The target was the MsrB domain of chloroplastic peptide methionine sulfoxide reductase B3 from rice (Oryza sativa subsp. japonica).

Target sequence: EEEWEAILSPEQFRILRLKGTEYPGTGEYDKLFAEGVYECAGCGTPLYKSSTKFNSGCGWPAFYEGFPGAIARTPDPDGRRIEITCAACGGHLGHVFKGEGFNTPTDERHCVNSISLKFIPA

Starting minibinder sequence: GLKRIREKYYDLQNFPPIPKNMPSLEELYEMAKAMKKFYSEQEEEENEPMEKNRKEILKILDELIKLLEEELNQ

This is the structural model for those sequences.
Amino acid sequence: EEEWEAILSPEQFRILRLKGTEYPGTGEYDKLFAEGVYECAGCGTPLYKSSTKFNSGCGWPAFYEGFPGAIARTPDPDGRRIEITCAACGGHLGHVFKGEGFNTPTDERHCVNSISLKFIPA
Amino acid sequence: GLKRIREKYYDLQNFPPIPKNMPSLEELYEMAKAMKKFYSEQEEEENEPMEKNRKEILKILDELIKLLEEELNQ
Repeated sequence: EEEWEAILSPEQFRILRLKGTEYPGTGEYDKLFAEGVYECAGCGTPLYKSSTKFNSGCGWPAFYEGFPGAIARTPDPDGRRIEITCAACGGHLGHVFKGEGFNTPTDERHCVNSISLKFIPA
Repeated sequence: GLKRIREKYYDLQNFPPIPKNMPSLEELYEMAKAMKKFYSEQEEEENEPMEKNRKEILKILDELIKLLEEELNQ
């Protein structure tokens, strides 16, 4: 927690600490489909490759698959949703949804806050 | 009231990556209005999984906004 304060921008920390969320369609990366890699904004670990990003229409960046071992999953206490976090630093990314019927290889939607990511163009 | 608002917030969590803990009523109101605008302005592109969710989301948002306006006017 204290380490996050040292490495996060004030806005990143505010969202994570104040439990805010970006509004749908307002995130920097919501409609970005350029080639590159999405890294954890907190620690710089590569999380998603641009090739796994797809348009879900939900208003947040959606990926169907993260790099191997990069994404940790933790069921919410109520059992309804599965939180996804950066496996290296524990930064909150969002939630993953399964079985929604999108035509993707995994049929998973990693629904991620843009502010949790940093895009590195190819 | 607050109980009804909380119920609608939890119903909303079935779809987007909404925070586990409900934000302040003012923050929730602004979020709900932004979501309603976004989903209302979405052009139908594919109508299978996301179209059904969009309709349900809009229904929840309409009720939530109404409840929030009533509560915030106190």

All structures and binding effects described here were predicted by computation, and none was measured.

The first mutant carried P16→A in a loop of the binder. The proline had no reliable contacts, because the starting design could not be placed on the target with confidence. The mutant ranked better and became the current lead. A16 lay against target W60, and its backbone formed a hydrogen bond with target R81. Alanine has the amide hydrogen and backbone freedom that proline lacks, which may have let the loop fit this surface.

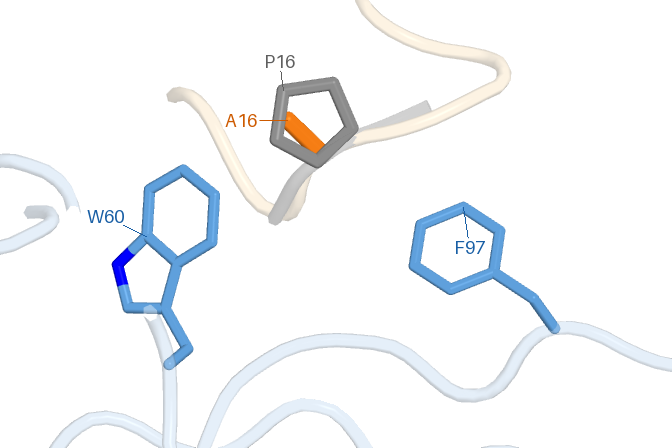
Binder mutation P16→A with target W60 and F97, showing the old side chain in gray, the new one in orange and target residues in blue. The close-ups each come from a single predicted structure, whose polar contacts are dashed; the text follows the consensus of the predictions, so the two can differ.

In the binder's first helix, Q13→K replaced a glutamine that rested against target R81. The ranking hardly moved, and the mutation was not kept. K13 still touched R81 and formed a salt bridge with target D78, but repulsion from the arginine may have cancelled that benefit. Binder N14 also lost its hydrogen bond to target R80.

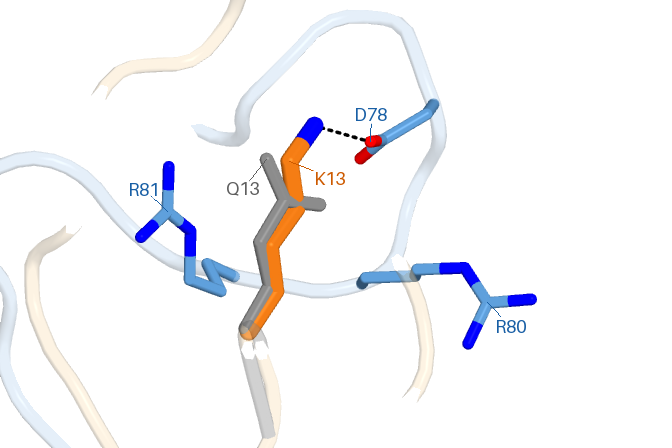
Binder mutation Q13→K with target D78, R80 and R81.

The next mutant combined Q13→D with P17→M. Binder Q13 had touched target R81, while binder P17 had nestled against target W60, G94 and C111 and made a backbone hydrogen bond to target T21. This pair ranked worse than the current lead. No dependable binding arrangement emerged. Losing the rigid, well-packed proline was a plausible cause, although the effects of the two mutations could not be separated.

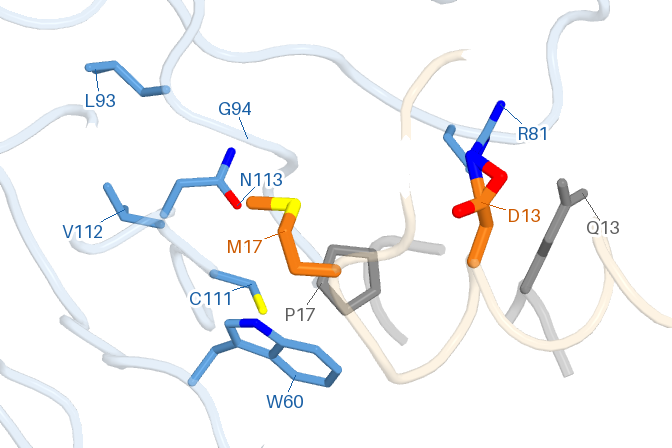
Binder mutations Q13→D and P17→M with target residues including W60, R81, G94 and C111.

K20→E reversed the charge of a binder loop residue that touched target P77. The result ranked better and took over as the current lead. E20 stayed against P77 and added a hydrogen bond to the backbone of target D78. That bond may have helped, but simple charge matching did not explain the gain, since the glutamate sat near the acidic side chains of target D76 and D78.

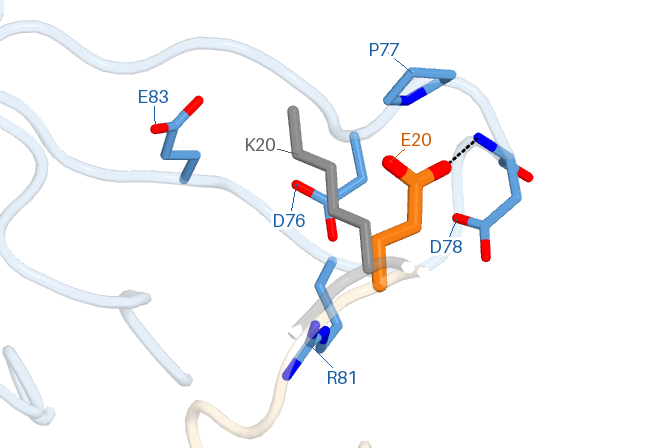
Binder mutation K20→E with target residues including D76, P77 and D78.

Back in the first helix, N14→Y replaced the asparagine that hydrogen-bonded to target R80. It ranked worse. The tyrosine leaned on R80 without forming that bond, and binder Y39 lost contact with target P24. New contacts arose elsewhere, but a small polar side chain apparently suited this arginine better than a bulky ring.

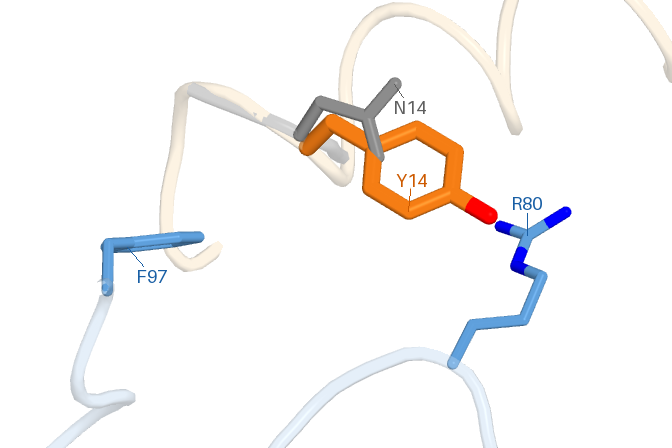
Binder mutation N14→Y with target R80 and F97.

Y10→E and P49→I were then made together. Binder Y10 had touched target R80 and bonded to it through the backbone, while binder P49, in the third helix, had rested on target G101 and F102. The double mutant ranked better, so both mutations entered the current lead. Each new residue kept its predecessor's partners, leaving the gain unexplained by contacts alone. Glutamate might have complemented the arginine's charge, or isoleucine might have favored the helix and covered F102 more fully.

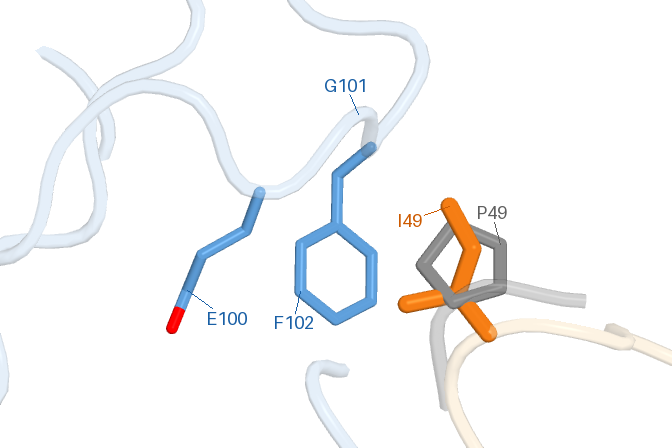
Binder mutation P49→I with target E100, G101 and F102.

In the second helix, M35→L exchanged one hydrophobic residue for another where the binder met target P24. The mutant ranked far worse. L35 still reached P24, but binder M31 lost target Y23 and binder Y39 lost target P24. The branched, less flexible leucine probably shifted the seating of the helix, illustrating how a conservative mutation can act through its neighbors.

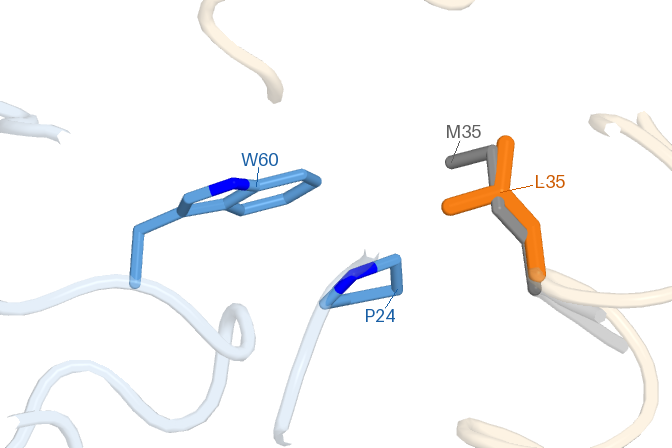
Binder mutation M35→L with target P24 and W60.

Another mutant paired F38→M with M50→Y. Binder F38 had covered target P24, G25 and G59, and binder M50 had stretched across target N55, S56, G57 and F102. Together the mutations ranked far worse than the current lead. M38 no longer reached G59, Y50 missed F102, and binder M31 parted from target Y23. Packing seemed to have loosened along both helices, though this mutant alone could not apportion the blame.

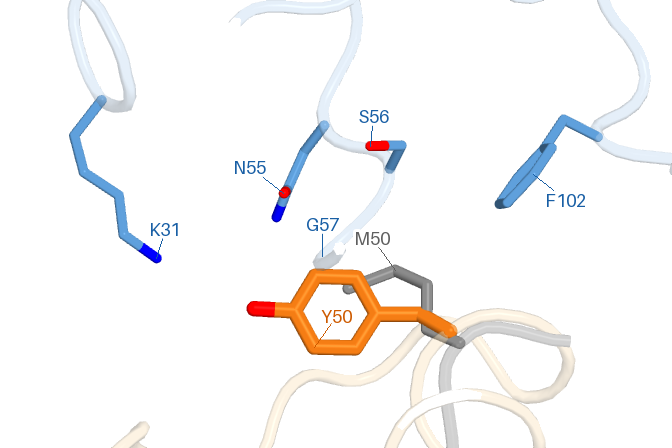
Binder mutation M50→Y with target residues including N55, S56, G57 and F102.

E10→Y restored the original tyrosine in place of a glutamate that touched target R80 and made a backbone hydrogen bond to it. The mutant ranked about the same, and the current lead retained E10. Tyrosine preserved both interactions, although binder Q13 lost a hydrogen bond to R80. Since reverting position 10 mattered so little, the earlier double mutant most likely owed its gain to P49→I.

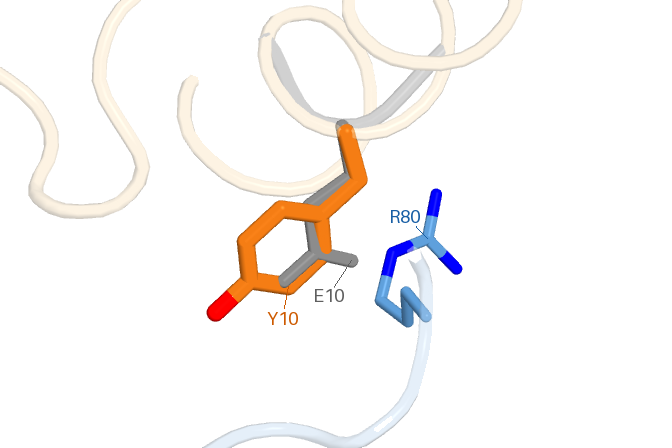
Binder mutation E10→Y with target R80.

M50→Y was next examined alone, removing the methionine that spanned target N55, S56, G57 and F102. The ranking was worse. Y50 hydrogen-bonded to the backbone of N55 and touched N55, S56 and F102, but not G57. A rigid ring probably followed this target loop less closely than a flexible chain. The penalty was smaller than with F38→M included, suggesting that F38→M had added to that loss.

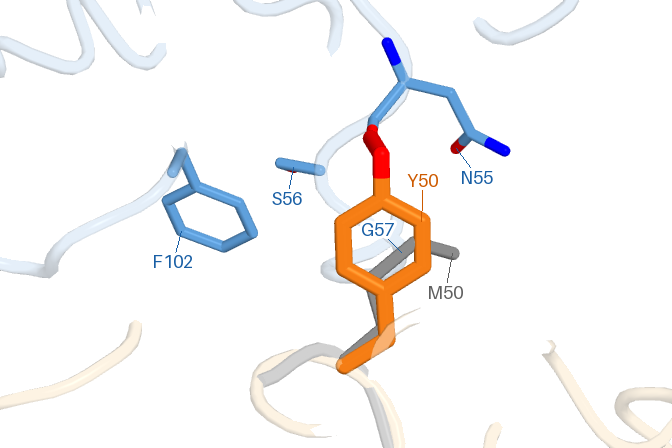
Binder mutation M50→Y with target N55, S56, G57 and F102.

The loop mutation I18→E altered a residue whose contact with the target was a backbone hydrogen bond to R81. This mutant ranked far worse. E18 kept the bond and touched target T21, but hydrogen bonds from binder E10, P17 and Q42 to target R80, T21 and G57, respectively, disappeared as other contacts formed. The hydrophobic isoleucine may have supported a loop shape that a charged side chain disturbed.

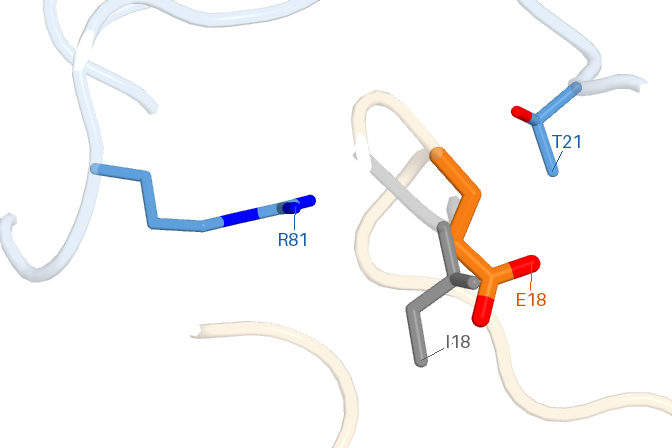
Binder mutation I18→E with target T21 and R81.

M50→G deleted the side chain lying across target N55, S56, G57 and F102, and the mutant ranked worse. Glycine only grazed S56 and F102. Binder E45 and N47 picked up contacts with target N55 and F102, but these apparently could not replace the methionine's packing. Glycine may also have destabilized the helix.

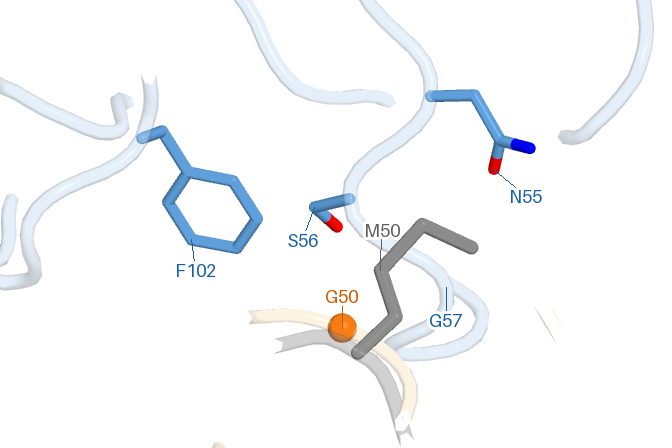
Binder mutation M50→G with target N55, S56, G57 and F102.

I18→D and M50→R jointly changed the loop residue bonded to target R81 and the methionine covering target N55 to G57 and F102. The combination ranked far worse. R50 kept the methionine's partners and hydrogen-bonded to the backbone of N55. D18, however, lost its backbone bond and merely brushed the target, and binder F15 lost its backbone bond to target R109. Given the result of I18→E, the aspartate was the likelier culprit, although neither mutation was tested alone.

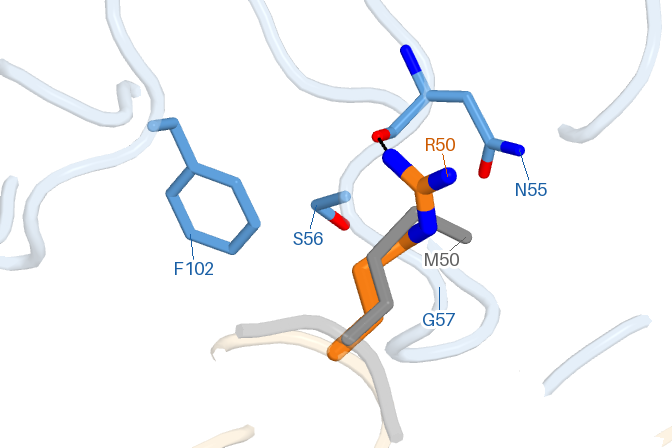
Binder mutation M50→R with target N55, S56, G57 and F102.

A16→V and F38→Y enlarged two binder side chains. A16 had touched target W60 and bonded to target R81, and F38 had covered target P24, G25 and G59. The ranking was essentially unchanged, so the current lead stood. Both replacements kept those contacts, while a few others were lost, including the bond from binder Q42 to target G57. Modest extra bulk seemed tolerable when each side chain kept its character.

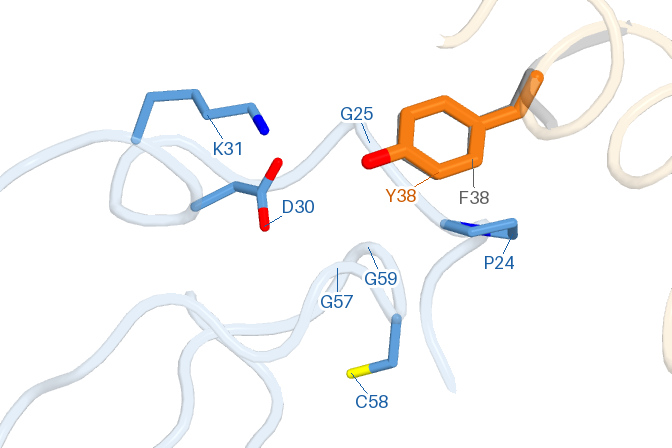
Binder mutation F38→Y with target residues including P24, G25 and G59.

At the end of the first helix, F15→D replaced a phenylalanine whose backbone hydrogen-bonded to target R109. The mutant ranked far worse and could no longer be positioned reliably on the target. A backbone contact alone did not explain such sensitivity to the side chain. The ring may have braced the junction of helix and loop, a role poorly suited to a small, charged residue.

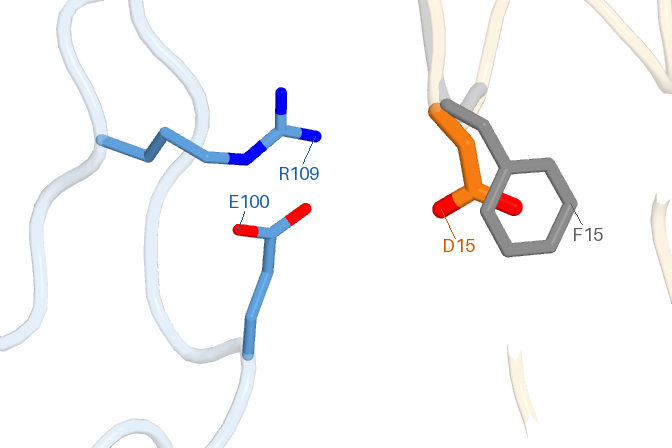
Binder mutation F15→D with target E100 and R109.

F38→T put a small polar residue in place of the ring over target P24, G25 and G59. It ranked worse than the current lead. T38 touched P24 and hydrogen-bonded to its backbone but reached neither glycine. Because methionine had also covered less of this patch, whereas tyrosine had covered it all, a broad aromatic face appeared to fit best.

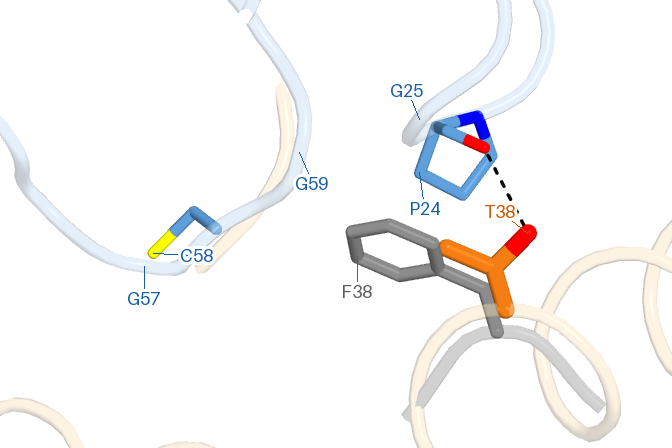
Binder mutation F38→T with target residues including P24, G25 and G59.

The best design overall carried Y10→E, P16→A, K20→E and P49→I. It ranked far better than the starting design, and its interface was predicted with moderate confidence.

Final minibinder sequence: GLKRIREKYEDLQNFAPIPENMPSLEELYEMAKAMKKFYSEQEEEENEIMEKNRKEILKILDELIKLLEEELNQ

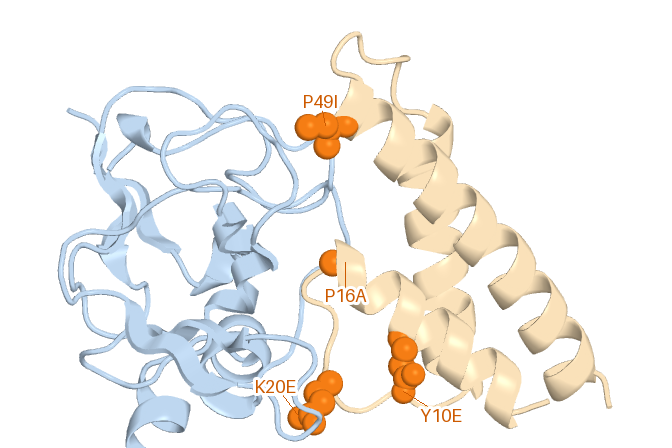
The whole final complex, with the target in pale blue, the binder in pale orange and the side chains that differ from the start as orange spheres.

For this target, the predictions favored a binder whose residues 15 to 18 offered backbone hydrogen bonds to target R109, R81 and T21 while packing against target W60. That segment did best with phenylalanine at 15, a small residue such as alanine rather than proline at 16, isoleucine at 18 and, less certainly, proline at 17. On either side, asparagine was preferred to tyrosine at 14 and glutamate to lysine at 20, while position 10 accepted glutamate or tyrosine.

The second and third helices supplied mainly nonpolar packing. Here the predictions favored methionine at binder position 35 and an aromatic ring at 38 against target P24, isoleucine at 49 beside target F102, and methionine at 50 across target N55 to G57. They disfavored acidic residues at binder positions 15 and 18, leucine at 35, threonine at 38, and glycine or tyrosine at 50. At positions 38 and 50, a new hydrogen bond did not make up for lost packing.